The target is DCL60_01710, a UPF0235 family protein from an Armatimonadota bacterium, and the sequence used may be a single domain of it. The site spans a face of strands, including a pair of lysines, and a neighbouring helix. The binder is a nanobody (VHH), numbered sequentially along its chain rather than by an antibody scheme. All structures and outcomes here are computed predictions, untested by experiment.

Target sequence: MVVSGMSDSVKLKVRVNPRSSVNRVTGWQGGTLSVKLTAPPVEGAANKACIEFLAKVLGVKKSQLVLLSGTTSREKIFQVDGLSHEELRRRINSAC

Starting nanobody: QVQLVESGGGLVQAGGSLRLSCAASGNVFKDKLVGWYRQTPGSQRELVATIFDFNANKAGNTNYVDSVKGRFTISGDNAKNTVYLQMSSLKPEDTAVYYCNLGTPVPPTDDEYDYWGQGTQVTVSS

Structure prediction before any mutation:
Amino acid sequence: MVVSGMSDSVKLKVRVNPRSSVNRVTGWQGGTLSVKLTAPPVEGAANKACIEFLAKVLGVKKSQLVLLSGTTSREKIFQVDGLSHEELRRRINSAC
Amino acid sequence: QVQLVESGGGLVQAGGSLRLSCAASGNVFKDKLVGWYRQTPGSQRELVATIFDFNANKAGNTNYVDSVKGRFTISGDNAKNTVYLQMSSLKPEDTAVYYCNLGTPVPPTDDEYDYWGQGTQVTVSS
């Protein structure tokens, strides 16, 4: 029997600025990562584009990202599997 | 140190209802993602529902997995330091230990980690 412990996953809060000219991580604003996306602010398209971009930035598979909150909001919270807090921050900060 | 205590589990027949509570040791929900997860023996924990950004004037932003949409409702009461999961139309496959999670998004400079309750058993008989 596998004993459950603390998950090997972390949470990332993101604010999406749609209709931008490029996809880009613009930096931290408090505890929220600001990103620009070219995708229009159409709910499904924006969510899919955000997952694809974050997967690329973080060097993880799309399946390692789960949208936990913000389906209809520009402020989104993702679960990111397979990275520690420190490694997540390092990869984000490299992209800034 | 945050403590989360789940309650409200028990044995219920299929089609029945239960309300789970997640009581926190203090006023800790601001800017945190609160989630209900469930787990059966030998499986990974499965997300059930989340709530973010609730108070007396706002119900909060909620999210549900497809298997529980229309049957479960997550809600919060900041005055009572409590988050609820109202479960209706229960099915045998909803049988699991239900855990409350207080999730902190990774901050830019310091580590903060999630808190978990110890769980409450829900058993749905057919």

At the start, the binder's CDR3 pairs with the backbone of target K11 and reaches H85 and R89 on the helix. CDR1, CDR2 and nearby framework residues cover target K13, L68 and I77. Each mutant is built from and compared with the template, meaning the best design so far. Substitutions are always in the binder.

## Mutant 1: L33I, F52Y, G103D

For the L33I/F52Y/G103D variant, the predicted binding affinity declines. In CDR1, I33 keeps the leucine's contacts with target K11 and I77 but misses L68. In CDR2, Y52 stays against target I77 and leaves K13. D103 in CDR3 forms a salt bridge with target K11, which the glycine only grazed, while binder N63 loses its hydrogen bond to the target L68 backbone. The lost contacts may outweigh the new charge pair, though no single substitution can be blamed.

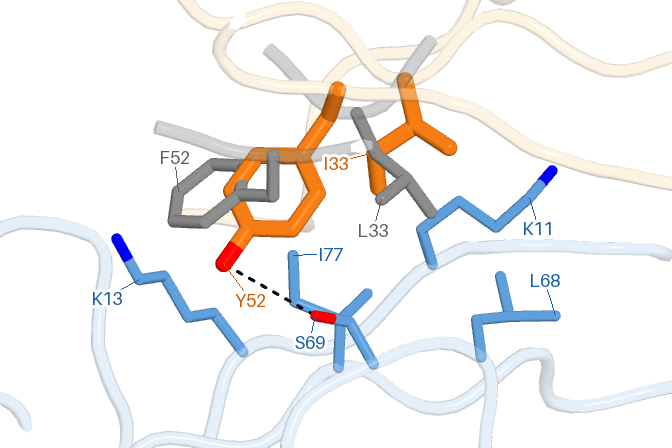
L33I and F52Y near target K11, K13, L68 and I77, with old side chains in gray, new ones in orange and target residues in blue. Only one of the repeated predictions is pictured each time, with dashes for its possible hydrogen bonds; the text goes by what most predictions agree on, which may be fewer bonds.

## Mutant 2: T104K

The T104K variant's modelled binding underperforms the template. Threonine and lysine at this CDR3 position both merely brush target K11, but in the mutant binder F52 leaves target K13 and I77, and binder V106 leaves target L88. A long, positive side chain near the target's lysines may unsettle the loop.

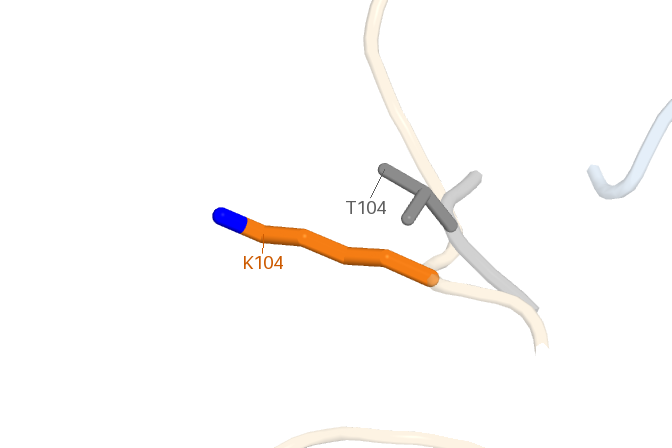
T104K, with no target residue close enough to be drawn.

## Mutant 3: D110R

From what the model says, D110R likely enhances binding, and it enters the template. The CDR3 aspartate had little contact with target R89, whereas R110 hydrogen-bonds to it through its own backbone. Elsewhere, binder V106 loses target L88 and R89, and binder N101 loses its bond to target K11. The contacts do not readily explain the gain, and neither does charge, since an arginine now sits near an arginine.

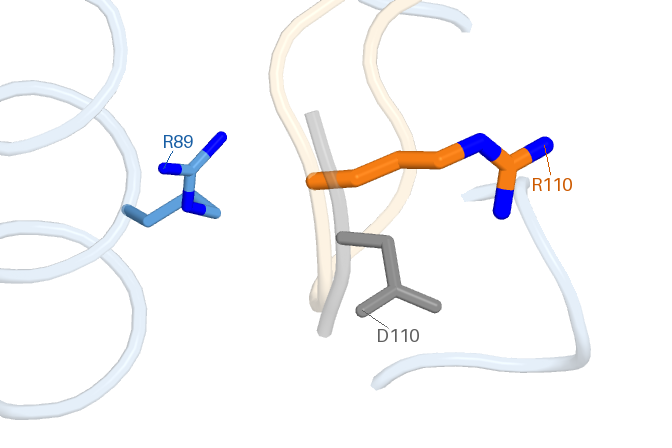
D110R beside target R89.

## Mutant 4: P105F, V106L, P107T

For the P105F/V106L/P107T variant, the computed affinity improves, and all three CDR3 substitutions are carried forward. F105 adds target K11 to the proline's contacts with K13 and I77. L106 keeps the valine's backbone pairing with target K11 and its contacts with V10 and H85, and also reaches L12, W28, L88 and R89. The backbone of T107 bonds to target R89, which the proline only skimmed, and so does that of binder P108.

Larger hydrophobic side chains plausibly fill the site better, both over the strands and between strand and helix. The credit belongs to the set as a whole.

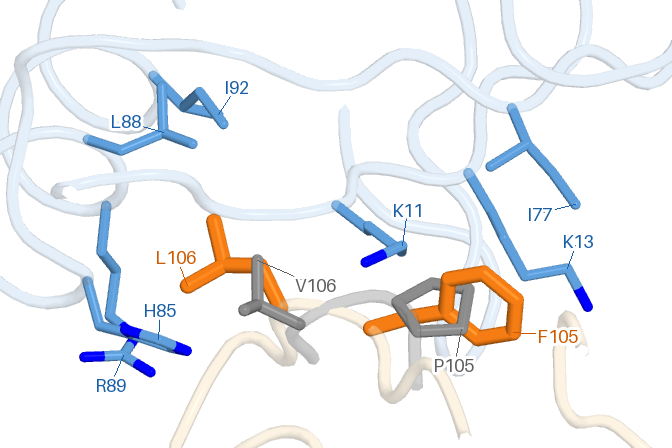
V106L and P105F among target K11, K13, I77, H85, L88 and R89.

## Mutant 5: D111G

The D111G variant's predicted binding falls short of the template's. D111 in CDR3 rests against target H85 and forms a salt bridge with R89, while glycine hardly meets either. The loop presumably needs this acidic side chain to hold the helix.

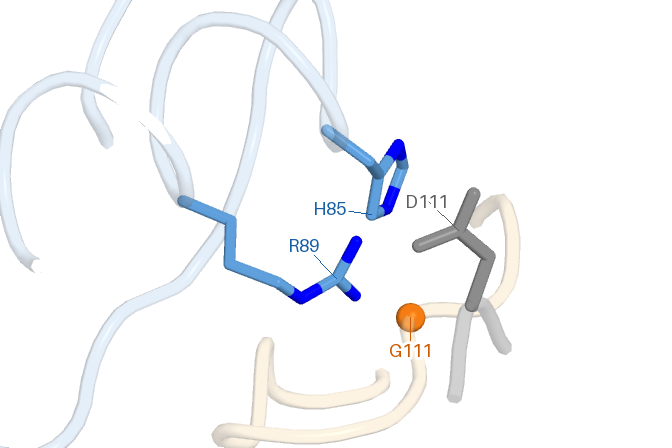
D111G near target H85 and R89.

## Mutant 6: T109D

According to the model, T109D likely has no real effect on binding, and the template keeps T109. Both side chains lie at the fringe of target R89 and no salt bridge forms, so a nearby opposite charge seems insufficient by itself.

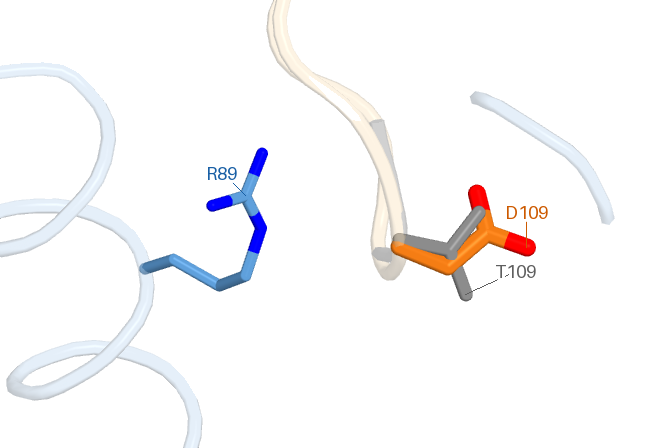
T109D near target R89.

## Mutant 7: T109Q

For the T109Q variant, the predicted affinity holds about steady, and the template is unchanged. Glutamine has the same marginal contact with target R89. This CDR3 position appears peripheral and tolerant of polar side chains.

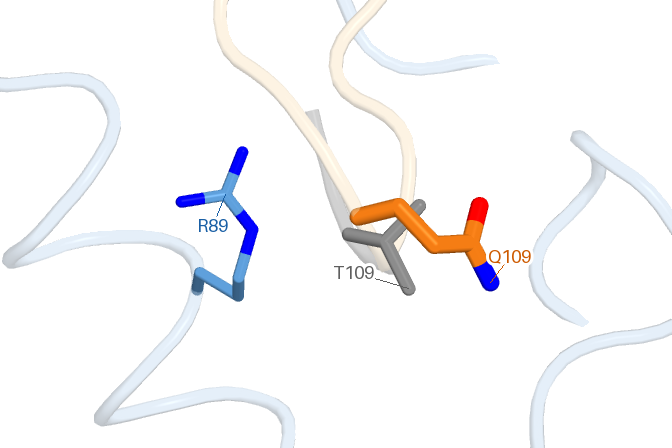
T109Q near target R89.

## Mutant 8: F105G, T107V, E112P

The F105G/T107V/E112P variant's modelled binding underperforms the template by a wide margin. The pose shifts, and G105 gives up the phenylalanine's hold on target K11, K13 and I77. V107 trades the threonine's backbone bond to target R89 for much of binder L106's role, pairing with the target K11 backbone and nestling among L12, W28, H85, L88 and R89. P112 leans on target H85, where the glutamate made a backbone hydrogen bond. CDR3 seems to have slipped by one residue along the target strand.

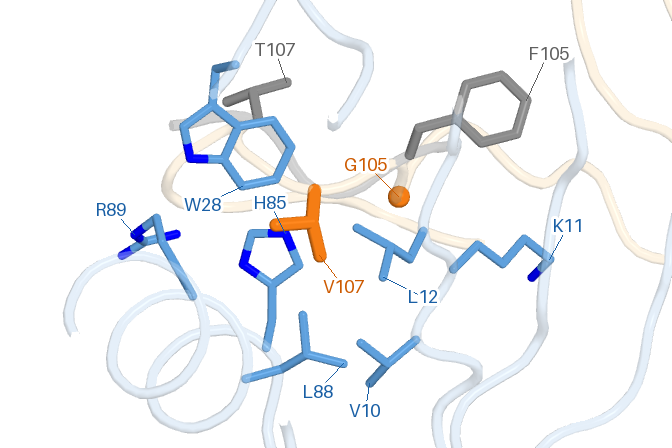
T107V and F105G with target V10, K11, L12, W28, H85, L88 and R89.

## Mutant 9: F105G, L106V, T107P

From what the model says, F105G with L106V and T107P likely diminishes binding greatly. The pose moves and G105 has no stable contact. V106 loses the backbone pairing and the hydrophobic pocket, touching target K13 instead, and P107 meets target G31 rather than bonding to R89. Binder R110 and D111 also release the helix. The starting design held its pose with V106 and P107, which casts suspicion on the glycine.

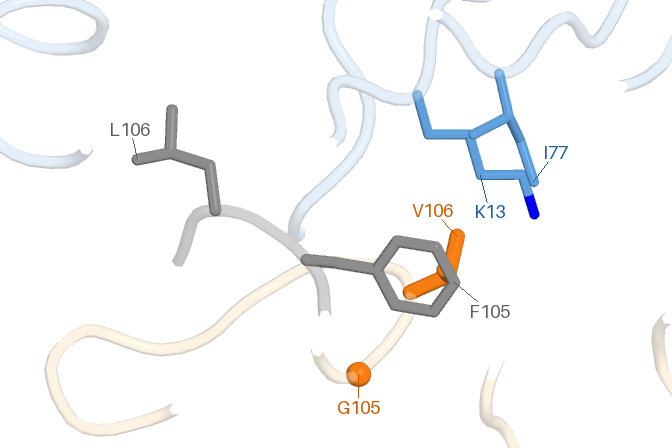
L106V and F105G near target K13 and I77, with the old binder laid onto the new pose.

## Mutant 10: P108Y

For the P108Y variant, the computed affinity declines. Tyrosine preserves the proline's contact with target W28 and its backbone bond to R89, and adds target N93. The contacts therefore do not explain the drop, though proline's rigidity may help to shape CDR3.

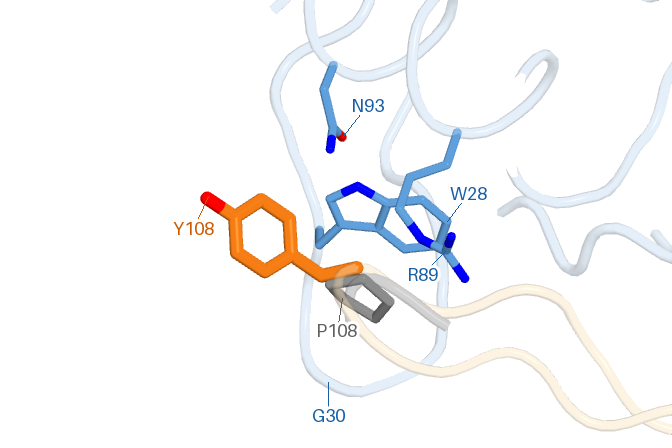
P108Y with target W28, G30, R89 and N93.

## Mutant 11: F105V

The F105V variant's predicted binding trails the template's. Valine touches the same target residues, K11, K13 and I77, but binder F52 comes away from I77. A broad ring probably covers the isoleucine and the lysines' hydrocarbon stems better than a small branched side chain does.

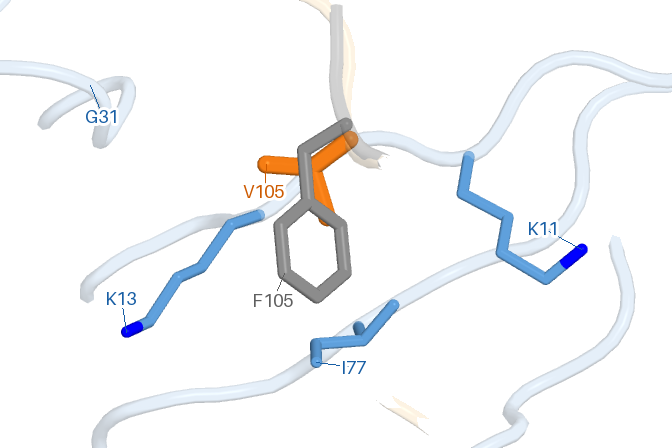
F105V with target K11, K13, G31 and I77.

## Mutant 12: E112Y

The model suggests that E112Y likely weakens binding. In place of the glutamate's backbone bond to target H85, tyrosine lies against target V10, K11 and H85 and bonds to the K11 backbone. However, binder D111 loses both H85 and its salt bridge with R89, and binder Y113 leaves H85. The bulky ring may win its contacts at the expense of more valuable ones next door.

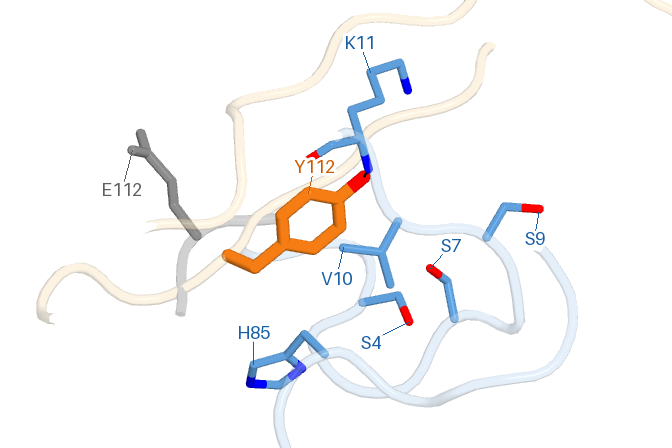
E112Y with target S9, V10, K11 and H85.

## Mutant 13: A56S, T104S, E112P

For the A56S/T104S/E112P variant, the predicted affinity improves, and all three substitutions join the template. Position 56 in CDR2 has no steady target contact before or after, and S104 only grazes target K11, as the threonine did. P112 replaces the backbone bond to target H85 with a nonpolar contact, while binder Y113 leaves that histidine. Further away, binder D31 gains a salt bridge with target K13, and binder N63 meets target S69 and bonds to T71. Proline may steady the loop against the helix, but its contribution is not isolated.

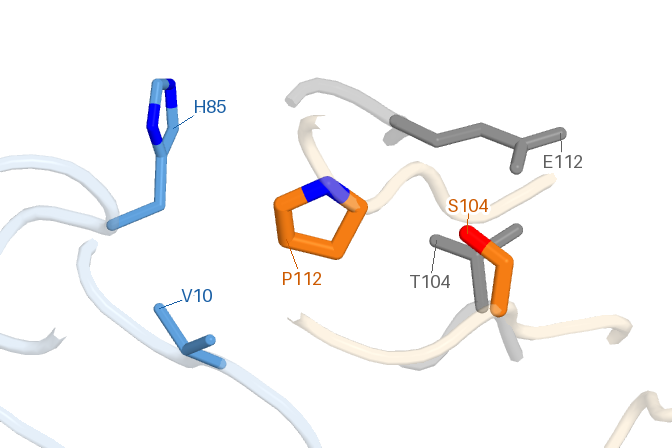
E112P and T104S with target V10 and H85.

## Mutant 14: T107E, P108V, D111T

The T107E/P108V/D111T variant's modelled binding falls far below the template's. E107 and V108 retain the backbone bonds to target R89, and V108 still touches W28, but the threonine's contact with target G31 is gone. T111 rests on target H85 without the aspartate's hydrogen bond to it or the salt bridge with R89. Binder D31 and N63 also lose contacts on the strands. Removing D111 and P108 each hurt in earlier predictions, so both may contribute here.

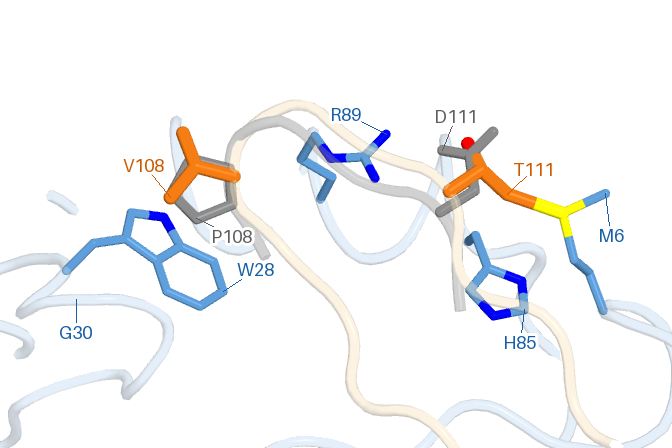
P108V and D111T with target W28, G30, H85 and R89.

## Mutant 15: F105G

From what the model says, F105G alone likely diminishes binding severely. The ring's contacts with target K11, K13 and I77 shrink to a brush with K11, and the pose shifts. Binder L106 loses target V10, and the salt bridge from binder D31 to target K13 breaks. Glycine removes bulk and loosens the backbone, which could account for much of the decline in mutants 8 and 9.

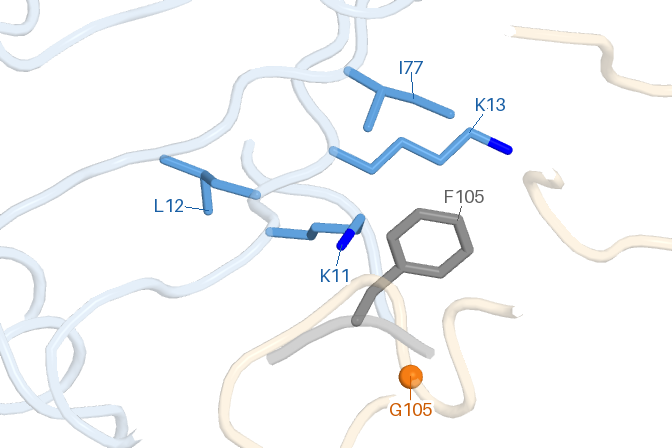
F105G with target K11, L12, K13 and I77.

## Mutant 16: L33D

For the L33D variant, the predicted affinity declines sharply. Aspartate stays near target K11 and I77 and forms a salt bridge with K11, but it loses L68, and binder D114 loses its own bridge to K11. One charge pair thus replaces another, while a charged group sits in a hydrophobic patch that leucine seems to suit. L33I also lost target L68, suggesting that shape matters too.

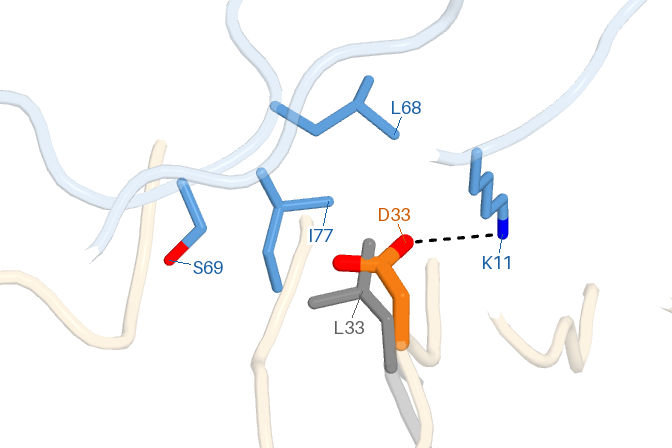
L33D with target K11, L68, S69 and I77.

## Final design and what the target wants

Mutant 13 is the best design overall. Its predicted binding is far better than that of the start, and its interface is modelled with confidence. It carries A56S, T104S, P105F, V106L, P107T, D110R and E112P.

Final sequence: QVQLVESGGGLVQAGGSLRLSCAASGNVFKDKLVGWYRQTPGSQRELVATIFDFNSNKAGNTNYVDSVKGRFTISGDNAKNTVYLQMSSLKPEDTAVYYCNLGSFLTPTRDPYDYWGQGTQVTVSS

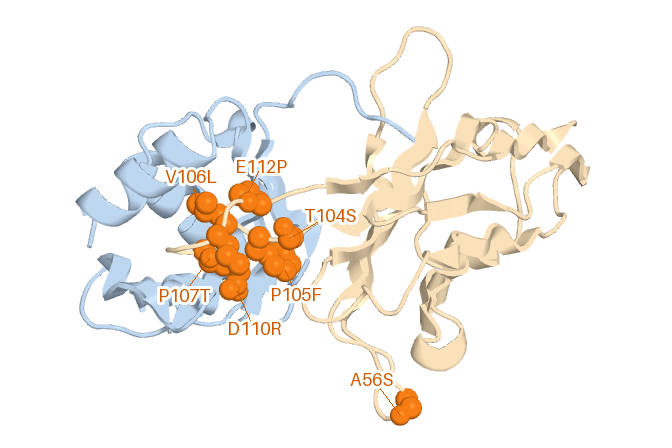
The final complex, with the target in pale blue, the binder in pale orange and side chains that differ from the start as orange spheres.

The predictions favor a hydrophobic centre on the binder: leucine at 33 against target L68 and I77, an aromatic ring at 105 over target K11, K13 and I77, and leucine at 106 between target V10 and the helix, with its backbone paired to K11. At the helix, they favor aspartate at binder 111 for target H85 and R89, proline at 108 beside target W28, and backbone bonds to R89 from binder 107, 108 and 110. Binder D31 and D114 pair with the target's lysines, and position 109 accepts the polar residues tried.

The predictions argue against glycine or valine at binder 105, removing the acid at 111, lysine at 104, tyrosine at 108 or 112, and aspartate at 33. On this target, a new contact tends to be a poor trade when it displaces hydrophobic packing or an existing salt bridge.